Mutating a minibinder against a four-helix bundle protein

The target is a four-helix bundle protein from a Saprospiraceae bacterium, possibly just one domain of it. The site spans two helical stretches, where leucines and an isoleucine lie among charged side chains.

Target sequence: MPSNHALDSIENFRRESLSLLLQIDQNIRELSAWTRMHEGRPSRALVEDMNRLKLRRTSLIRLLEELEGASSAYWAVRKKDAQRLFRRGRAALQSVTETIGRSQR

Starting binder, 68 residues: SSSSSEIRAYLRLLILGLESEEDAKSAKSIVRFAFRSGEIDEETYREFLRAIEEFRRRRRARESSSSS

Co-folded model of the target and the binder:
């Protein structure tokens, strides 16, 4: 996981957010494949995790579009909200890991 | 860099695994961000965009033929 310093500059934030988007997208695909193999019998927790990941994917994409070409002044105003949205995406990934871990006990 | 080849490999898998219009829209955005960040070059970017649009075209054709 990146340190808080890694999210301070807009360049680093974009790079870390791209990495996070790839992880989110990969997990959505893996969850979708799993549900197809199990004839559409996913748990409520798994469905909620997948929907949350899709929400975070959309939100991060919109944020990165907003930040494209952004000035340093704009970044200074937006940074805390952007970092919060990044942390929400990371939390959605943690939830998937915990849900899968519970099902494998 | 060495991480660029890994990102290119992930993007190729992402595109090969497209199953929905929602995923295709997301893939276009992700590929654009990879290009803007310097992780892929323009030739690779255009290649991935063409593959995504081909998926969308095939999907639309399949939907039209089943309704007509």
């Amino acid at each position: 996981m990146p340190s808080n310093h890694a999210l301070d500059s807009i360049e680093n934030f974009r790079r870390e957010s791209l990495s996070l988007l790839l992880q989110i997208d990969q997990n959505i695909r893996e969850l979708s494949a799993w549900t197809r193999m199990h004839e559409g019998r996913p748990s409520r927790a798994l469905v909620e995790d997948m929907n949350r990941l899709k929400l975070r994917r959309t939100s991060l994409i919109r944020l990165l579009e907003e930040l494209e070409g952004a000035s340093s002044a704009y970044w200074a105003v937006r940074k805390k909200d952007a970092q919060r949205l990044f942390r929400r995406g990371r939390a959605a990934l943690q939830s998937v890991t915990e849900t899968i871990g519970r099902s494998q006990r | 860099s060495s991480s660029s080849s890994e990102i290119r490999a992930y993007l190729r898998l992402l595109i090969l695994g497209l199953e929905s219009e929602e995923d295709a829209k997301s893939a276009k955005s992700i590929v654009r961000f990879a290009f803007r960040s310097g992780e892929i070059d323009e030739e690779t970017y255009r290649e991935f965009l063409r593959a995504i649009e081909e998926f969308r075209r095939r999907r639309r054709a399949r939907e039209s033929s089943s309704s007509s």

All structures and binding effects described here are computed, not measured. Each round places mutations in the parent, the best binder so far, and compares the variant with it.

1. Binder Ile30, in helix 2, packs against target Asp25. Assume I30E is introduced. Is binding predicted to drop?

Result: Yes, it is predicted to drop sharply, and no reliable bound arrangement emerges. Glutamate probably brings negative charge too near target Asp25 and the neighbouring leucines. The parent stays.

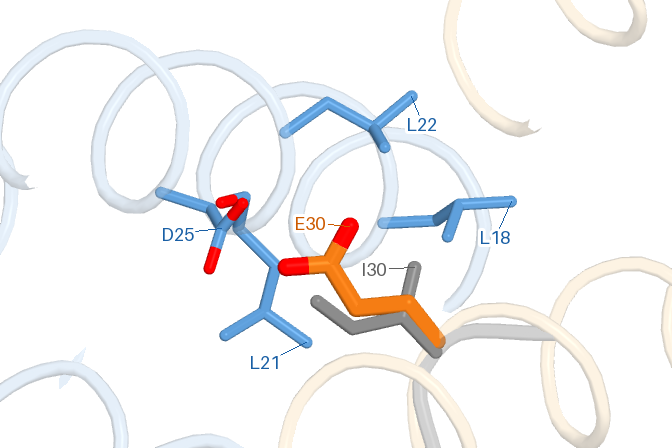
I30E overlaid on the parent's pose near target Leu18, Leu21, Leu22 and Asp25, with the old side chain gray, the new one orange and target residues blue. Each close-up shows one of several predicted models, with close polar atoms joined by dashes; only those that persist from model to model count as bonds in the text.

2. Binder Leu13, in helix 1, grazes target Arg29, while Phe33, in helix 2, rests on target Leu21, Ile61, Leu64 and Glu65. Is the L13N, F33H variant predicted to bind more strongly or more weakly than the parent?

Result: More weakly, so the parent stays. Asn13 still only grazes the target. His33 shifts to target Arg14, Leu18 and Leu64. A more polar ring may suit the hydrophobic patch less well, though the mutations are not separated.

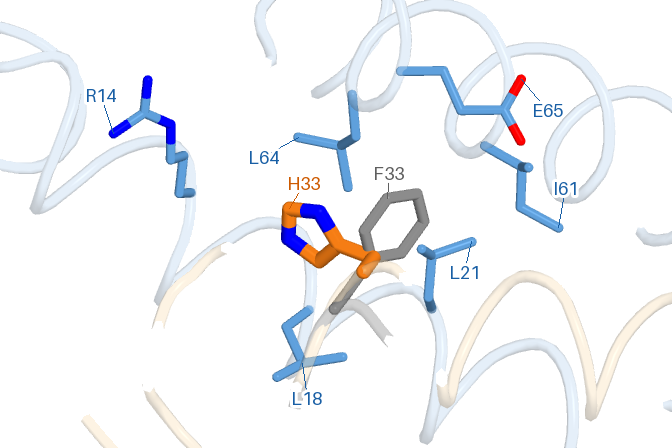
F33H with target Arg14, Leu18, Leu21, Ile61, Leu64 and Glu65.

3. Binder Leu11, in helix 1, brushes target Leu22, and binder Leu18, in the following loop, has no lasting contact. What do L11F and L18I do to predicted affinity?

Result: They reduce it and are discarded. Neither new side chain holds a contact, and binder Glu22 loses its salt bridge to target Arg57. The contacts do not show which mutation is responsible.

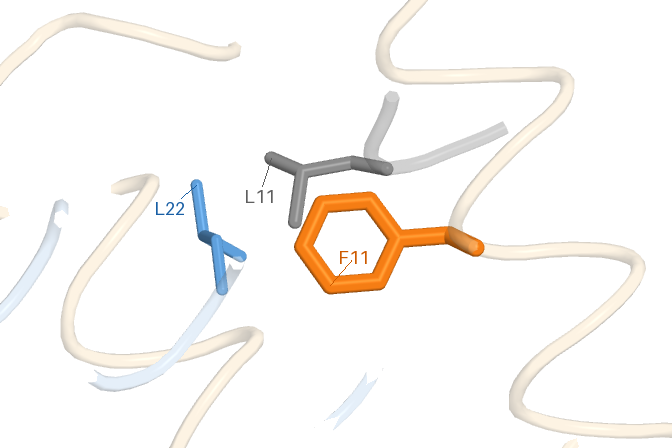
L11F beside target Leu22.

4. In that loop, binder Glu19 forms a salt bridge with target Arg36, while binder Leu18 is free of the target. Would you expect L18I with E19R to help the binder engage?

Result: No, the pair is predicted to hinder it and is dropped. Arg19 puts positive charge beside target Arg36, and binder Ile30 and Phe33 lose some packing. Repulsion is plausible, but L18I also appears in round 3 and may contribute.

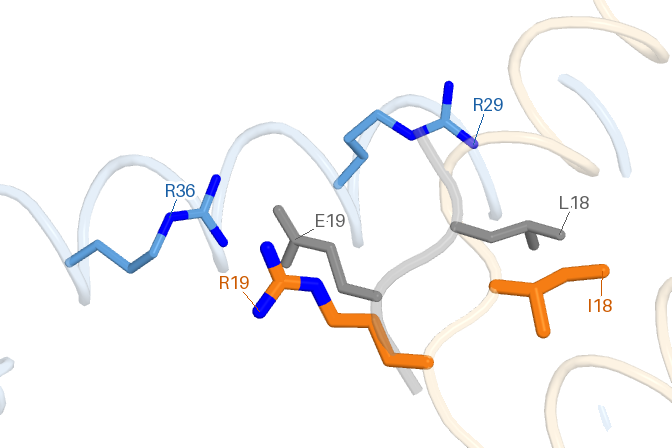
E19R and L18I with target Arg29 and Arg36.

5. Binder Ser20, in the loop, makes no lasting contact, and Ala34, in helix 2, skims target Leu18. Assume S20D and A34G are introduced. Is binding predicted to drop?

Result: No, it is predicted to rise, and this variant becomes the parent. Neither position gains a contact. Elsewhere, binder Ile30 trades target Asp25 for Ile61, while binder Glu19 and Ser29 gain hydrogen bonds to target Ser32 and Glu65, respectively. The binder may seat itself better, through either mutation or both.

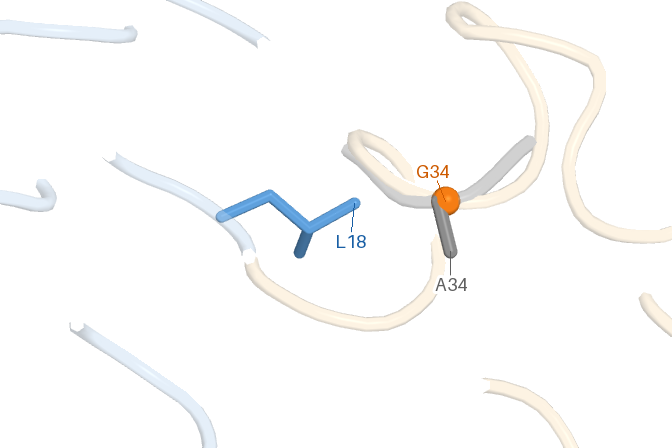
A34G beside target Leu18.

6. Binder Leu14, in helix 1, packs on target Asp25 and Arg29, and binder Arg36, in helix 2, lightly meets target Glu68. Which better describes the L14Y, R36K variant in the predictions: stronger than the parent, or weaker?

Result: Much weaker, and the parent stands. Tyr14 keeps the old contacts and adds a hydrogen bond to target Arg57, while Lys36 remains marginal. Binder Phe33, however, leaves target Leu21. The larger ring at 14 may disturb packing farther along.

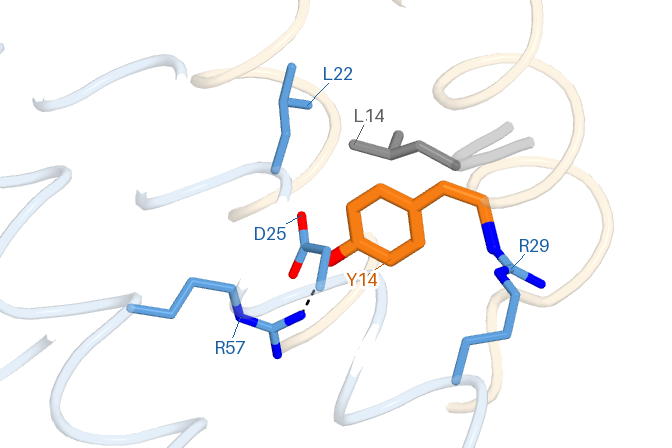
L14Y with target Leu22, Asp25, Arg29 and Arg57.

7. Binder Gly17, at the end of helix 1, makes a backbone hydrogen bond to target Arg29. What does G17A do to predicted affinity?

Result: It reduces it greatly and is discarded. The hydrogen bond survives, but binder Leu11 comes off target Leu22, and binder Ile30 off target Ile61. This helix end may need a backbone shape, or a close fit, that only glycine allows.

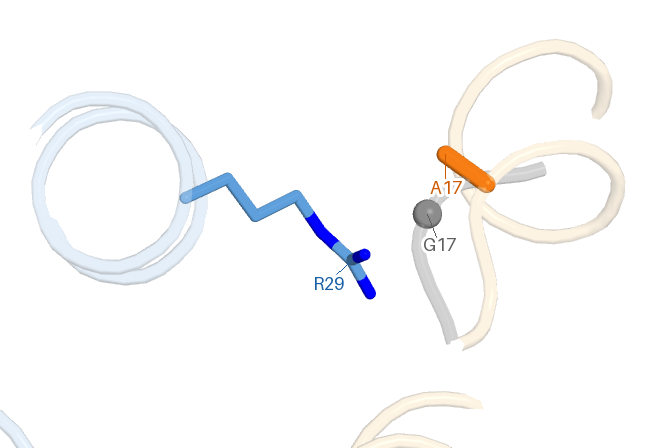
G17A beside target Arg29.

8. Binder Ile7, in helix 1, packs on target Leu22, and Ile30 now lies against target Leu21, Leu22 and Ile61. Would you expect I7V with I30R to help engagement?

Result: No, predicted binding is far poorer, with no dependable pose, so the parent stays. As in round 1, a charge at position 30 probably suits its hydrophobic surroundings badly, although the shorter Val7 could add to the loss.

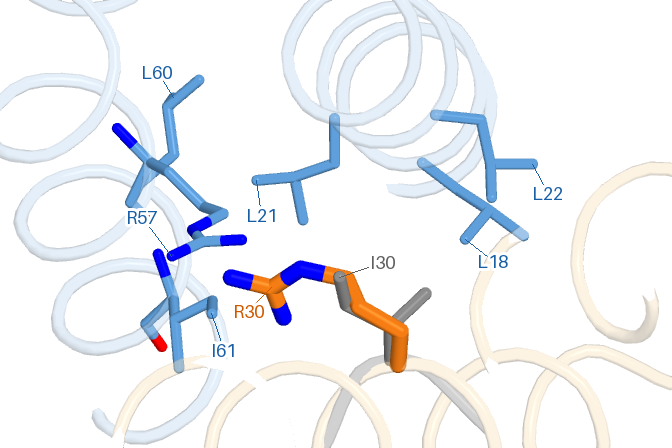
I30R overlaid on the parent's pose near target Leu21, Leu22, Arg57 and Ile61.

9. Binder Leu14 lies on target Asp25 and Arg29, and Phe33 covers target Leu21, Ile61, Leu64 and Glu65. Assume L14F and F33S are introduced. Is binding predicted to drop?

Result: Yes, steeply. The variant has no convincing placement on the target and is dropped. Serine would leave the hydrophobic patch uncovered, and a ring at 14 may be unwelcome too, as round 6 suggests.

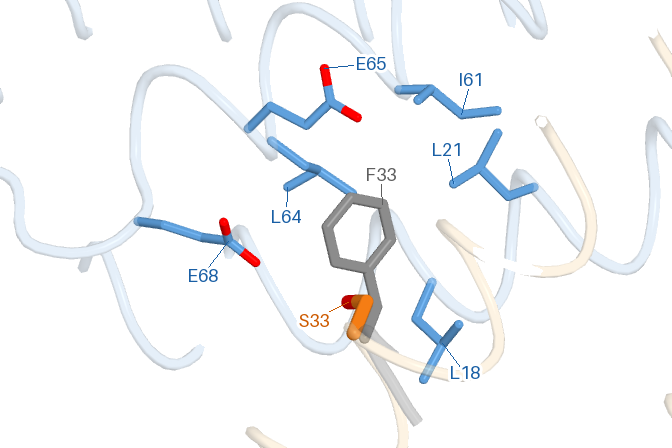
F33S overlaid on the parent's pose near target Leu21, Ile61, Leu64 and Glu65.

10. In helix 2, binder Asp23 forms a salt bridge with target Arg57, and binder Arg32 pairs with target Glu65 and Glu68. Is the D23L, R32K variant predicted to be stronger or weaker than the parent?

Result: Far weaker, with no trustworthy complex, and the parent is kept. Leucine cannot pair with arginine, and lysine may span the glutamates less well than arginine's broad tip. Either could account for the loss.

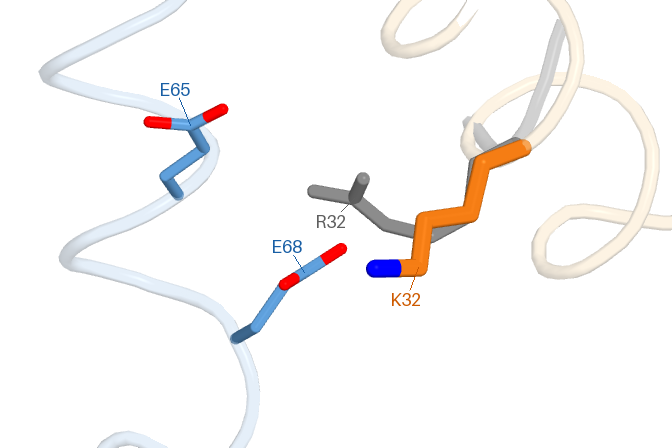
R32K overlaid on the parent's pose near target Glu65 and Glu68.

11. Binder Gly17 hydrogen-bonds to target Arg29 through its backbone, and Ser26, in helix 2, sits against target Arg57. What do G17L and S26D do to predicted affinity?

Result: They lower it greatly and are set aside. Asp26 gains salt bridges to target Arg57 and Arg62, but Leu17 packs on target Arg29 without the hydrogen bond, and binder Leu11 and Leu14 lose packing. Given round 7, replacing the glycine may be enough to explain this.

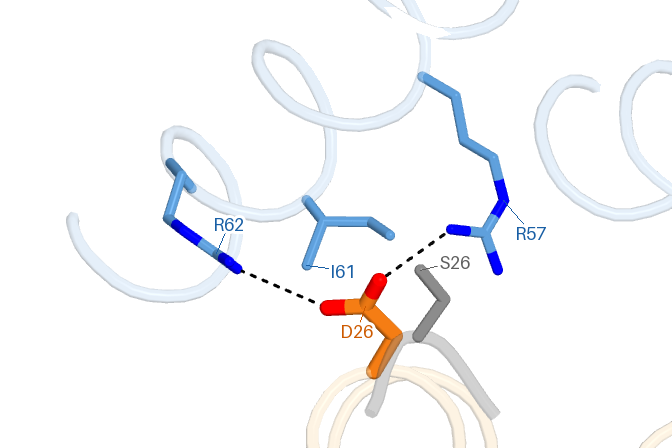
S26D with target Arg57, Ile61 and Arg62.

12. Binder Tyr10, in helix 1, packs on target Leu22 and Gln26. Would you expect Y10S to help engagement?

Result: Yes, it is predicted to help greatly, and the variant becomes the parent. Ser10 still touches target Leu22, while binder Ile7 reaches target Leu18 and binder Glu19 packs on target Arg29. Removing the bulky ring probably lets helix 1 settle closer, even though binder Asp23 now lies near the like-charged target Asp25.

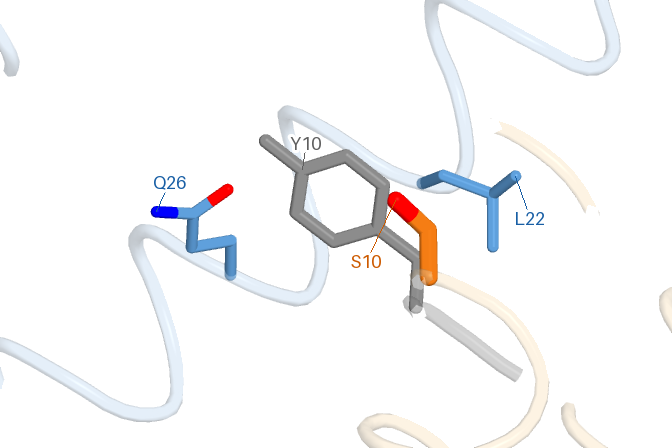
Y10S with target Leu22 and Gln26.

13. Binder Ser26 rests on target Arg57, while Glu43, in helix 3, has no lasting target contact. Assume S26G and E43S are introduced. Is binding predicted to drop?

Result: Yes, by a large margin, so the parent stays. Gly26 merely brushes target Ile61, and binder Glu19 loses its hold on target Arg29 and Ser32. Glycine may cost both packing and helix stability, though E43S could also affect the fold.

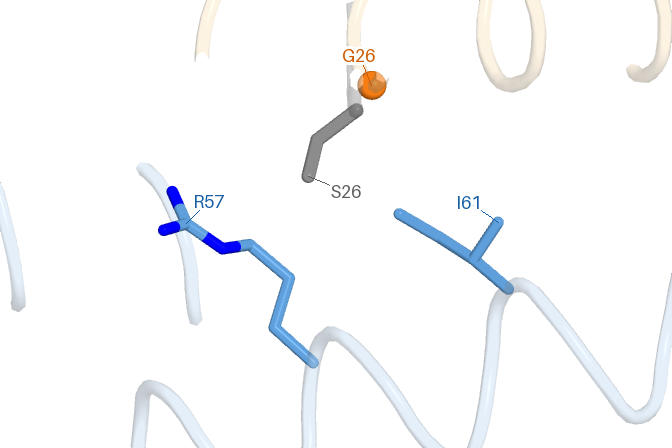
S26G with target Arg57 and Ile61.

14. Binder Ser4, in helix 1, skims target Arg15, and binder Glu22, in helix 2, now only grazes target Lys54, Arg57 and Thr58. Is the S4A, E22Q variant predicted to be stronger or weaker than the parent?

Result: Neither; predicted binding is about equal, and the parent is kept. Ala4 makes no lasting contact, and Gln22 grazes the same residues. Both positions appear peripheral in this parent.

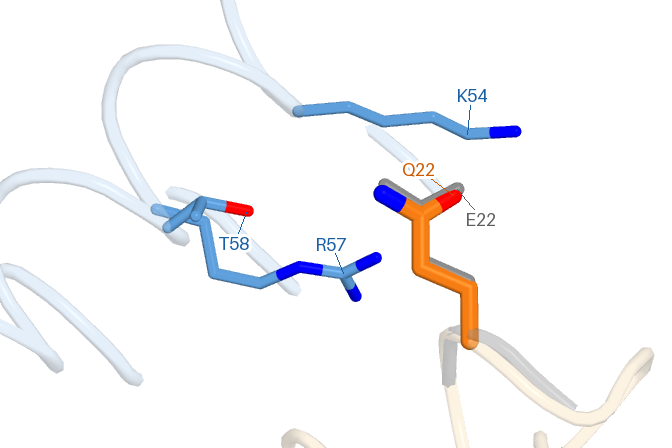
E22Q with target Lys54, Arg57 and Thr58.

15. Binder Glu19 pairs with target Arg29 and Arg36 and hydrogen-bonds to target Ser32. Binder Glu39, in the loop after helix 2, pairs with target Arg15. What do E19D and E39M do to predicted affinity?

Result: They reduce it sharply and are discarded. Asp19 retains only target Arg36, probably for lack of reach. Met39 exchanges its salt bridge for packing on target Arg15 and Leu18. Both changes may contribute.

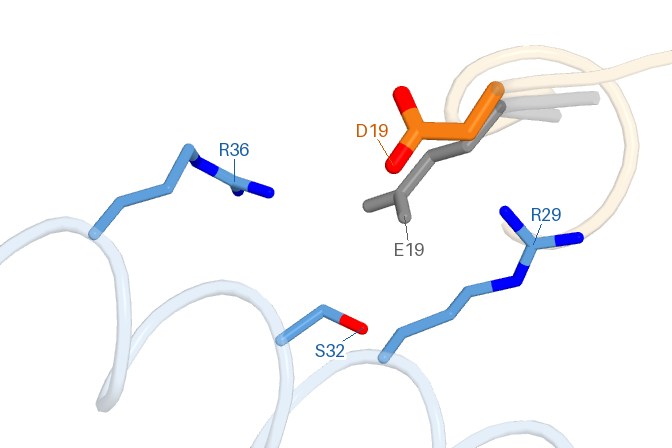
E19D with target Arg29, Ser32 and Arg36.

16. Binder Ser26 packs against target Arg57. Would you expect S26A to help engagement?

Result: No, predicted engagement is essentially unchanged, and serine stays. Ala26 packs on the same arginine, so the hydroxyl seems dispensable. Beside round 13, this suggests that a small side chain is sufficient here, whereas having none may not be.

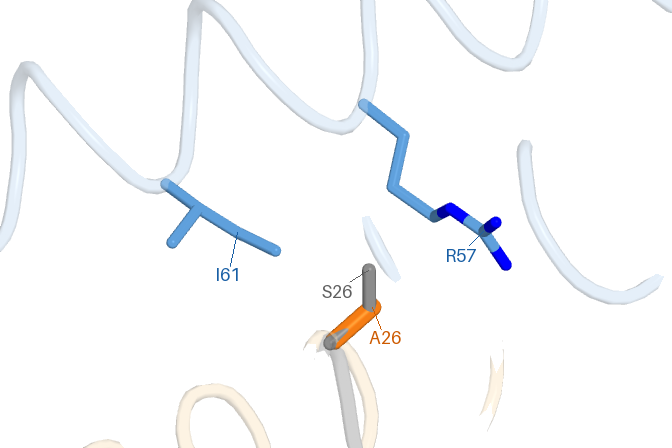
S26A with target Arg57 and Ile61.

17. Binder Ser2, in the N-terminal tail, has no lasting contact, and Ser37, in helix 2, brushes target Leu18. Assume S2M and S37L are introduced. Is binding predicted to drop?

Result: No, it is predicted to rise, making this the parent. Met2 packs on target Ser19 and Leu22, with a backbone hydrogen bond to the serine. Leu37 packs on target Arg14 and Leu18. Both plausibly extend the hydrophobic interface, but their shares are unknown.

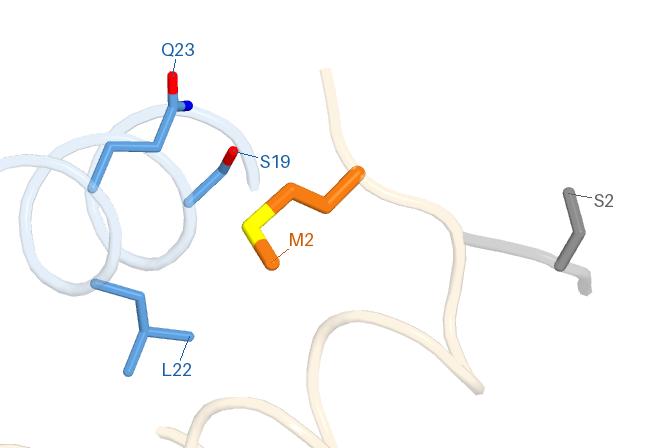
S2M with target Ser19, Leu22 and Gln23, the old binder overlaid on the new pose.

18. Binder Phe33 covers target Leu21, Ile61, Leu64, Glu65 and Glu68, and Leu37 lies on target Arg14 and Leu18. Is the F33S, L37F variant predicted to be stronger or weaker than the parent?

Result: Weaker, so the parent stays. Ser33 hydrogen-bonds to target Glu68, and Phe37 packs on target Arg14, Leu64 and Glu68. The new ring may partly replace the old, but neither residue covers target Leu21 or Ile61.

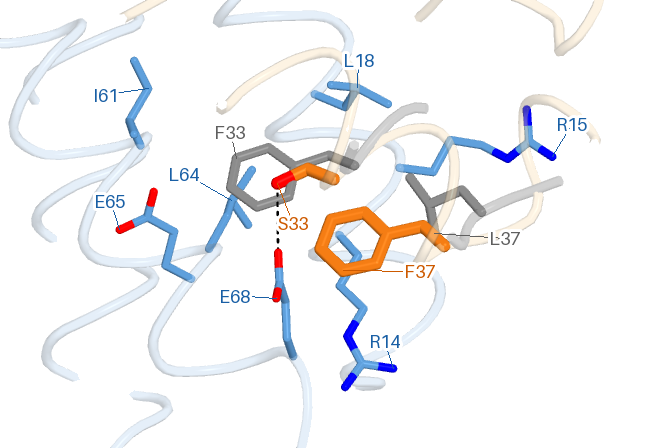
F33S and L37F with target Arg14, Leu18, Ile61, Leu64, Glu65 and Glu68.

19. Binder Ser1, in the tail, skims target Glu16 and Ser19, while binder Glu19 engages target Arg29, Ser32 and Arg36. What do S1F and E19Q do to predicted affinity?

Result: They reduce it and are not kept. Phe1 packs on target Glu16, but Gln19 only grazes the glutamate's former partners. Losing the charge is the likelier cause, though it is not tested alone.

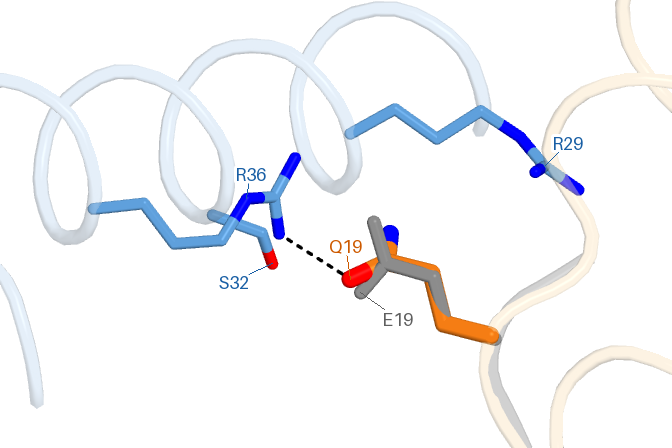
E19Q with target Arg29, Ser32 and Arg36.

The best design is the round 17 variant, carrying S2M, Y10S, S20D, A34G and S37L. It is predicted to bind far better than the starting binder, with a confidently modelled interface.

Final sequence: SMSSSEIRASLRLLILGLEDEEDAKSAKSIVRFGFRLGEIDEETYREFLRAIEEFRRRRRARESSSSS

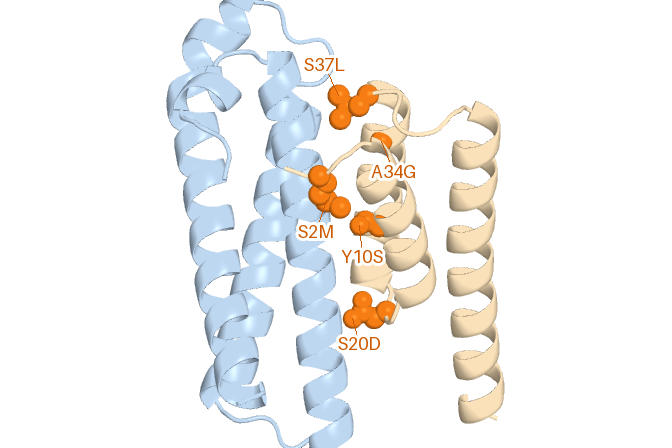
The final complex, with the target pale blue, the binder pale orange and side chains that differ from the start as orange spheres.

The predictions favor a binder that covers the target's hydrophobic strip of Leu18, Leu21, Leu22, Ile61 and Leu64. Binder Ile30 and Phe33 form the centre of that cover, with Met2, Ile7, Leu11 and Leu37 extending it. Around it, they favor complementary charges: binder Glu19, long and acidic, for target Arg29 and Arg36; binder Asp23 for target Arg29 and Arg57; binder Arg32 for target Glu65 and Glu68; and binder Glu39 for target Arg15. Much of this evidence comes from paired mutations.

They also favor small residues in certain binder positions: serine over tyrosine at 10, glycine at 17, and serine or alanine at 26. They argue against charge at 30 and any replacement of Gly17 tried, and less firmly against polar residues at 33 and rings at 14. An added hydrogen bond or salt bridge is no guarantee of better predicted binding when packing is lost elsewhere.